# Designing a minibinder against a RelE/StbE family toxin

The target was a bacterial addiction module toxin of the RelE/StbE family, the toxic half of a toxin–antitoxin pair. Its binding site was mostly helical, with contributions from strand and loop residues, and it mixed hydrophobic surface with charged side chains.

Target sequence: MRVFKNSWFQRFAKKEGITDEVLLEAVTRAEQGLIDADLGGGVIKQRIAKQGKGKSSGYRSIIIFKKGDKAFFVFGFPKNQRQNISEEELAAFKKLAKEVFKLSDELIVAAIANGTWIEVSIDE

Starting design, a minibinder of 91 residues: QESALEYAQRVKRETKNPEARELLQEIIDILQNPSIKPMRKVVQVMGYVQELMGKPGMFPPAIEILIRVRKAAEAARAARGEGGEGEDAEQ

Each edit's effect was inferred from how a predictive model judged the interface, so structures and outcomes alike were computed, not measured. Every trial was built on, and compared with, the best design so far, called the current lead.

The starting design met the target with two helices. On binder helix 3, Met39, Val43 and Met46 lay along target Leu107, Ala110, Ala111, Thr116 and Trp117, while Gln50 touched target Asn6 and Glu51 paired with target Arg11. On binder helix 4, Phe59, Ile63 and Ile67 covered the target's stretch from Glu89 to Glu99. Binder Glu64 and Arg70 formed salt bridges with target Lys95 and Glu99, respectively.

## The contact faces of helices 3 and 4

Trial 1 introduced p.Gly47Ser in helix 3, which was predicted to be neutral. Glycine had only grazed target Thr116, and serine did the same. The small polar side chain apparently fitted without finding a useful partner, and the starting design remained the current lead.

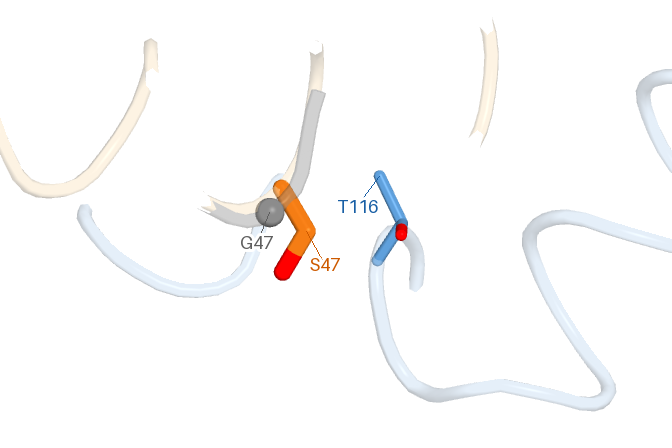
The p.Gly47Ser edit beside target Thr116, with the old side chain in gray, the new one in orange and the target's residues in blue. Here and below, any dashes link polar atoms that lie close in one sampled model; the text follows the consensus of the predictions, so the two can differ.

Trial 2 combined p.Met39Leu and p.Glu51Gln, both in helix 3, and the predicted effect was negligible. Leucine rested against target Leu107 as methionine had, preserving a hydrophobic contact. Glutamine, having no charge, gave up the salt bridge to target Arg11 and only brushed that residue. Neither edit was kept.

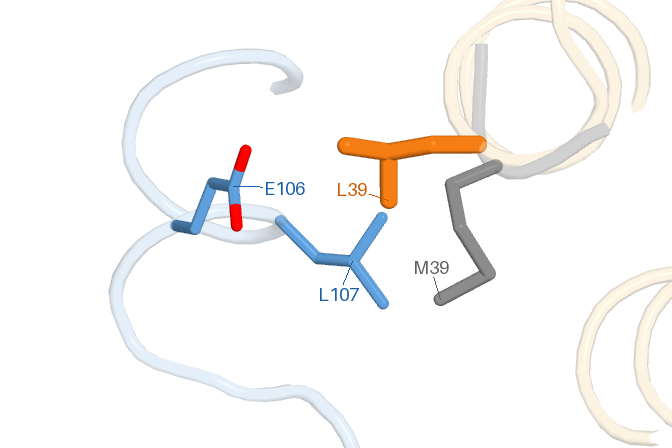
The p.Met39Leu edit with target Glu106 and Leu107.

In trial 3, p.Ile63Trp in helix 4 was predicted to be strongly deleterious. Isoleucine had sat against target Ala92 and Leu96, a good match for an aliphatic side chain. The variant could not be placed reliably on the target, so its contacts were unknown, but the indole ring may have been too large for the space. The edit was discarded.

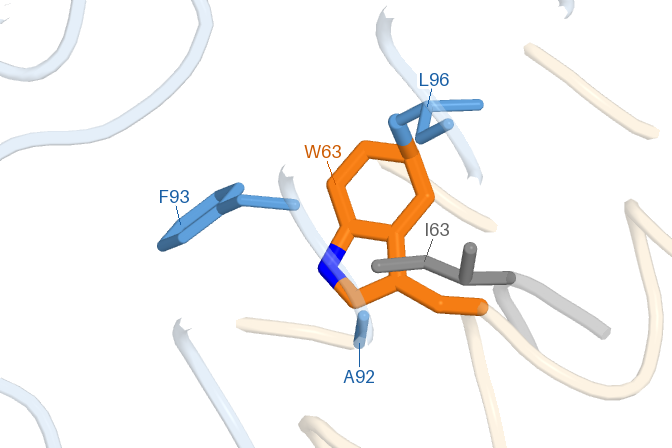
The p.Ile63Trp edit with target Ala92, Phe93 and Leu96.

The edit in trial 4, p.Glu51Asp in helix 3, had no appreciable predicted effect. Although one carbon shorter than glutamate, aspartate still formed the salt bridge with target Arg11. Shortening the acid brought no advantage, and the current lead kept its glutamate.

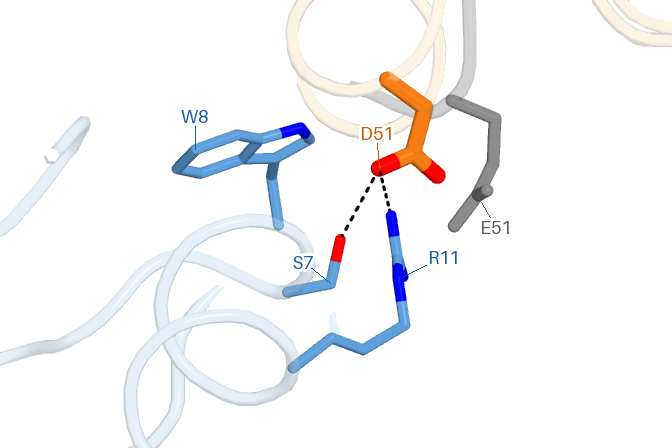
The p.Glu51Asp edit with target Ser7, Trp8 and Arg11.

Trial 5 made p.Met46Tyr in helix 3, and the predicted effect was negative. Methionine had nestled against the target's loop residues Thr116 and Trp117, whereas the tyrosine variant gave no trustworthy bound arrangement. A flexible side chain may have followed this surface better than a rigid ring could. Methionine stayed.

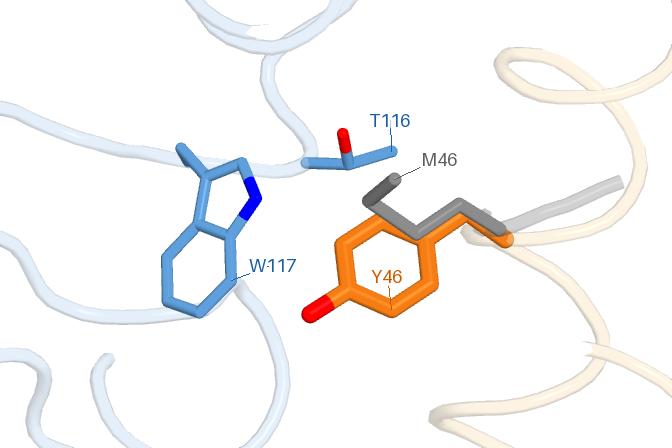
The p.Met46Tyr edit with target Thr116 and Trp117.

## Helix 3 and the target's N-terminal helix

For p.Glu51Leu, in trial 6, the prediction was neutral. Leucine exchanged the salt bridge with target Arg11 for faint contact with target Ser7 and Arg11, while binder Val43 gained contact with target Leu107. Together with the glutamine and aspartate variants, this suggested that the salt bridge contributed little, as is common for ion pairs exposed to water. The edit was not retained.

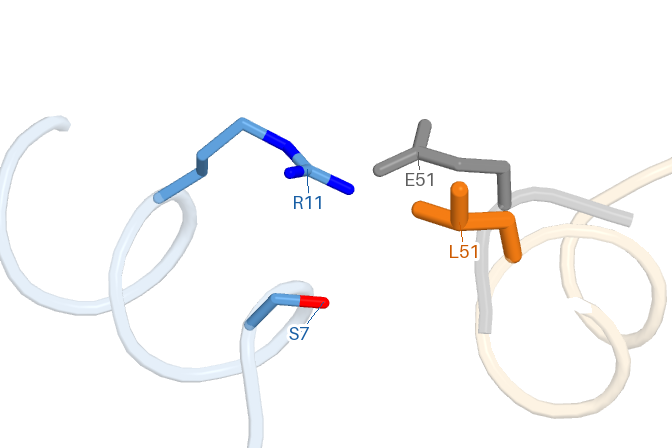
The p.Glu51Leu edit with target Ser7 and Arg11.

Trial 7 introduced p.Gly54Ala in helix 3, and the predicted effect was strongly positive. Glycine had made no lasting contact, but the methyl group of alanine settled against target Trp8. Elsewhere, binder Val43 gained contact with target Leu107 and a backbone hydrogen bond to target Thr116, and binder Gln50 reached target Trp117. Alanine may have both filled a small hydrophobic gap and steadied the helix, since it favors helical structure far more than glycine does. This design became the current lead.

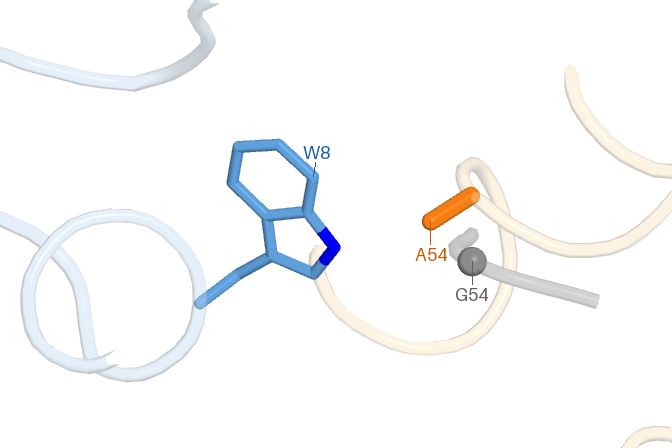
The p.Gly54Ala edit with target Trp8.

## The target's C-terminal helices

In trial 8, p.Val43Ile in helix 3 was predicted to be deleterious. Isoleucine kept valine's contacts with target Leu107 and Ala111 and added target Ala110, but lost the backbone hydrogen bond to target Thr116. Binder Gln50, Met53 and Leu66 also lost their packing against target Trp117, Phe93 and Glu99, respectively. The extra carbon may have wedged the surfaces apart, so that a local gain cost contacts farther away. Valine was retained.

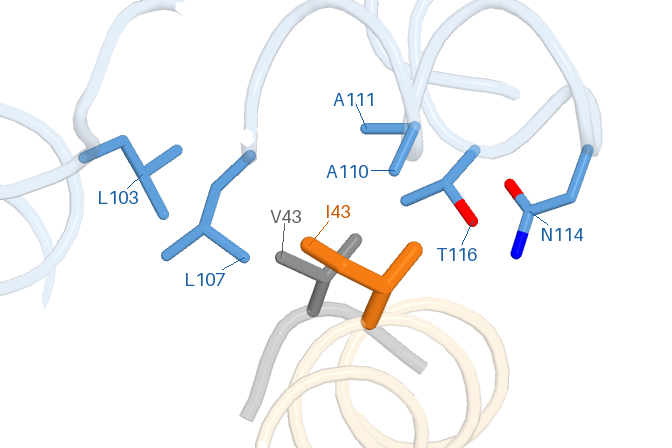
The p.Val43Ile edit with target residues including Leu107, Ala110, Ala111 and Thr116.

Trial 9 made p.Arg70Trp in helix 4, with a large negative predicted effect. Arginine had lain against target Glu99 and Lys102, forming a salt bridge with the glutamate despite the lysine's nearby positive charge. Tryptophan leaned on target Leu103 instead. Binder Val43 lost target Leu107, and binder Met46 lost target Val100 and Leu103. The ring seemed both to sacrifice a useful ion pair and to disturb neighboring packing, and it was not kept.

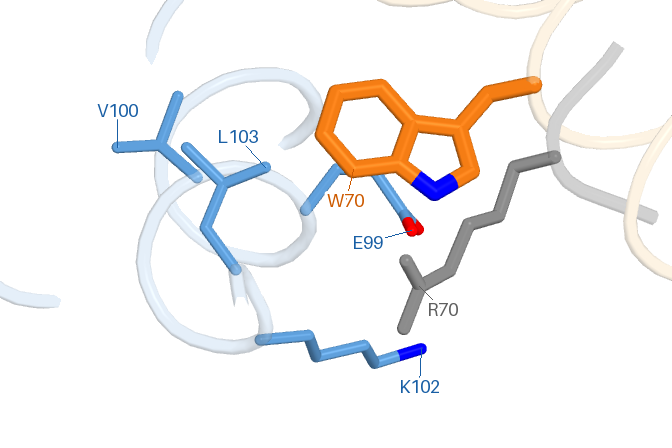
The p.Arg70Trp edit with target Glu99, Val100, Lys102 and Leu103.

Trial 10 paired p.Met53Glu in helix 3 with p.Pro60Asn in helix 4, a combination predicted to be strongly deleterious. Methionine had covered target Phe93 and Leu96, whereas glutamate held no stable contact. Asparagine touched and hydrogen-bonded to target Glu88, where proline had made no persistent contact. Binder Gln50 switched its hydrogen bond from target Asn6 to Ser7, and binder Val43 and Met46 lost target Leu107 and Val100, respectively. Placing a charge over a hydrophobic patch was a plausible cause, although the two edits were not separated. Both were dropped.

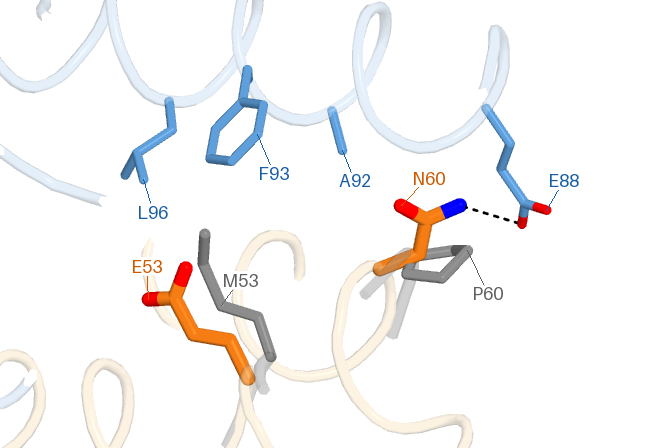
The p.Met53Glu and p.Pro60Asn edits with target Glu88, Ala92, Phe93 and Leu96.

For p.Met53Gln in helix 3 and p.Phe59Tyr in helix 4, made together in trial 11, the predicted effect was strongly negative. Glutamine left target Phe93 and Leu96 and only skimmed target Val74. Tyrosine kept phenylalanine's contacts with target Glu89 and Ala92 but lost target Phe93. The backbone hydrogen bond from binder Val43 to target Thr116 also disappeared. Both edits added polarity near the same aromatic ring, so either could have been responsible, and neither was carried forward.

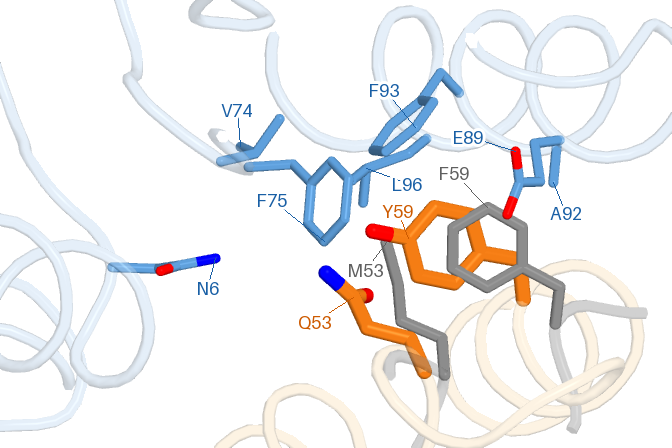
The p.Met53Gln and p.Phe59Tyr edits with target residues including Val74, Glu89, Ala92, Phe93 and Leu96.

Trial 12 introduced p.Val42Tyr in helix 3, which was predicted to be highly beneficial. Valine had not engaged the target consistently, but tyrosine hydrogen-bonded to both the side chain and the backbone of target Glu99. Binder Glu51 also gained a hydrogen bond to the backbone of target Trp8. The long, rigid side chain probably delivered its hydroxyl to polar groups beyond valine's reach. The current lead now carried p.Val42Tyr and p.Gly54Ala.

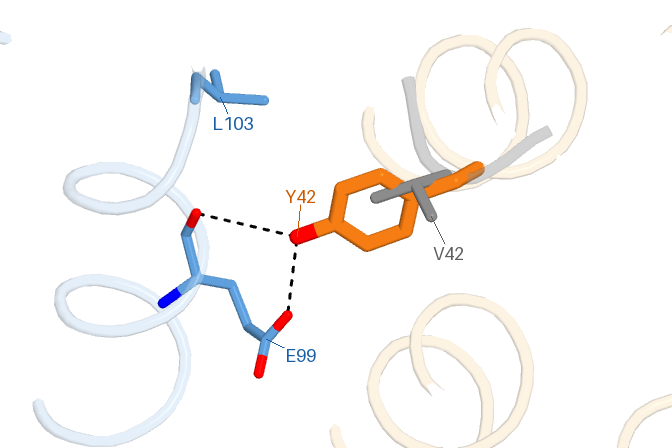
The p.Val42Tyr edit with target Glu99 and Leu103.

## The binder's tail and the ends of the interface

In trial 13, p.Ala89Glu in the binder's C-terminal loop was predicted to be neutral. Neither residue made sustained contact with the target, so the added charge had no evident partner. The current lead was unchanged.

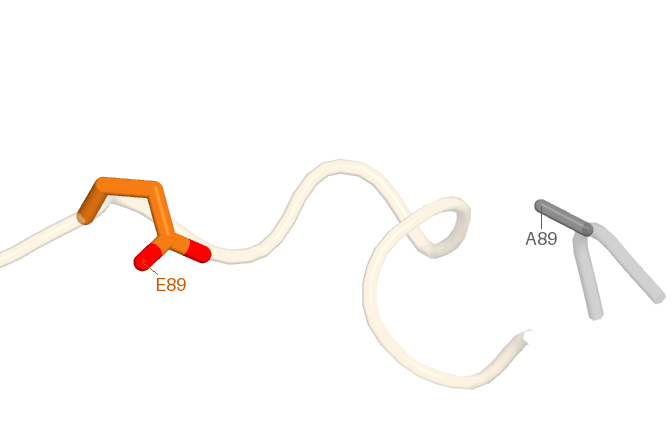
The p.Ala89Glu edit, with the old binder laid onto the new pose and no target residue near enough to be drawn.

Trial 14 combined p.Arg40Trp in helix 3 with p.Arg70Gln in helix 4, and the predicted effect was strongly negative. Binder Arg40 had rested on target Ala110, which tryptophan hardly reached. Glutamine touched target Glu99 and Leu103 and hydrogen-bonded to the glutamate's backbone, but the salt bridge was gone. The binder shifted: its Met39 gained target Glu106 and Ala110, its Val43 lost target Leu107, and its Tyr42 traded the hydrogen bonds to target Glu99 for contact with target Leu103. A role for binder Arg70 would have agreed with trial 9, though p.Arg40Trp may have contributed. Both edits were discarded.

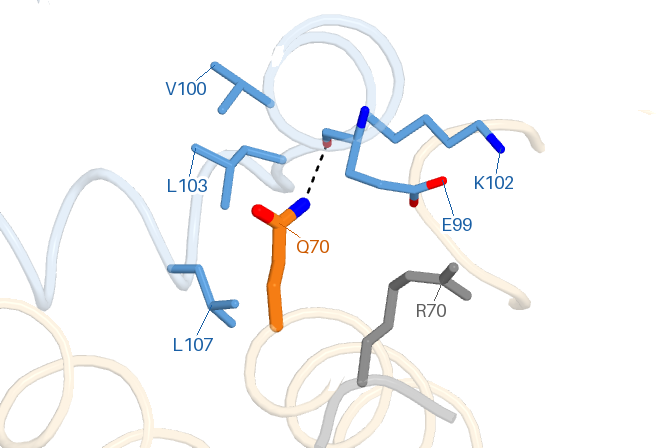
The p.Arg70Gln edit with target Glu99, Val100, Lys102, Leu103 and Leu107.

Trial 15 paired p.Pro56Val in helix 3 with p.Asp88Glu in the C-terminal loop, and the predicted effect was positive. Neither position had lasting contact with the target before or after. Binder Ala54 gained contact with target Phe75, binder Lys55 came near the like charge of target Arg11, and binder Glu51 lost a hydrogen bond to target Ser7 and its packing against target Trp8. These mixed changes did not clearly explain the gain. Removing proline may have let the helix adjust, but neither edit was tested alone. Both joined the current lead.

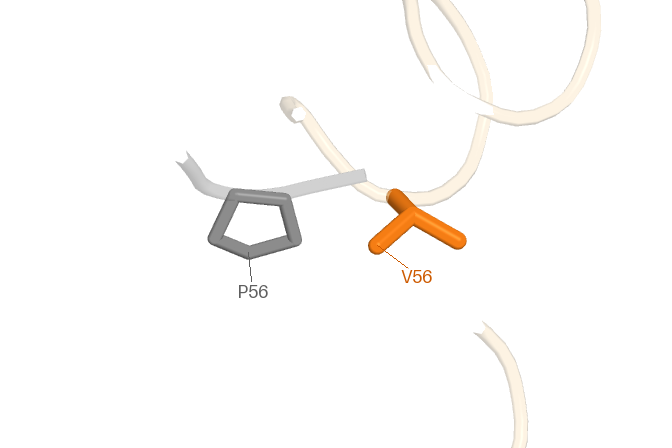
The p.Pro56Val edit, with the old binder laid onto the new pose and no target residue close enough to appear.

In trial 16, p.Ala54Met in helix 3 had essentially no predicted effect. Methionine kept alanine's contacts with target Trp8 and Phe75, reached target Val74 and Phe93, and added a backbone hydrogen bond to target Trp8. The wider contact brought no advantage, perhaps because fitting a long, flexible side chain carried its own cost. Alanine stayed.

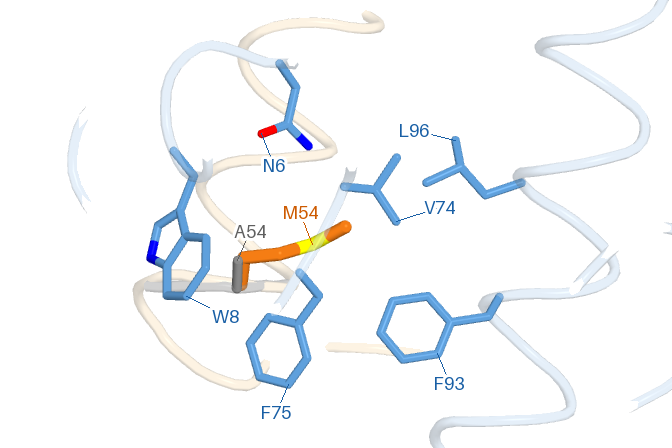
The p.Ala54Met edit with target residues including Trp8, Val74, Phe75 and Phe93.

## The whole interface

The best design came from trial 15 and carried p.Val42Tyr, p.Gly54Ala, p.Pro56Val and p.Asp88Glu. Their combined predicted effect relative to the starting design was strongly positive, and the interface was modelled with confidence.

Final sequence: QESALEYAQRVKRETKNPEARELLQEIIDILQNPSIKPMRKYVQVMGYVQELMAKVGMFPPAIEILIRVRKAAEAARAARGEGGEGEEAEQ

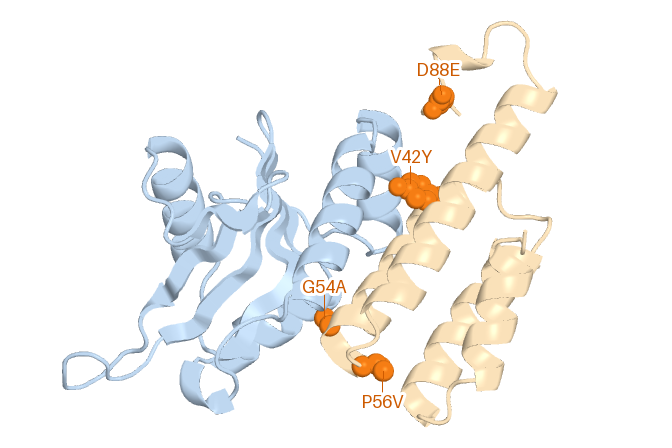
The final complex, with the target in pale blue, the binder in pale orange and the side chains that differ from the start as orange spheres.

The predictions favored a closely fitted hydrophobic face on binder helices 3 and 4. This meant compact Val43 against target Leu107 and Ala111, and flexible Met46 against target Val100, Leu103 and Trp117. Nonpolar Met53, Phe59 and Ile63 of the binder covered the target's patch of Ala92, Phe93 and Leu96. At binder position 54, a nonpolar side chain against target Trp8 was preferred to glycine, and alanine was enough.

The favored polar contacts centered on target Glu99, which took hydrogen bonds from binder Tyr42 and a salt bridge from binder Arg70. By contrast, binder position 51 tolerated acidic, amide and aliphatic residues opposite target Arg11.

The predictions argued against extra bulk at binder positions 43, 46 and 63, and against replacing binder Arg70. They also disfavored added polarity over target Phe93 and Leu96, although that evidence came only from paired edits.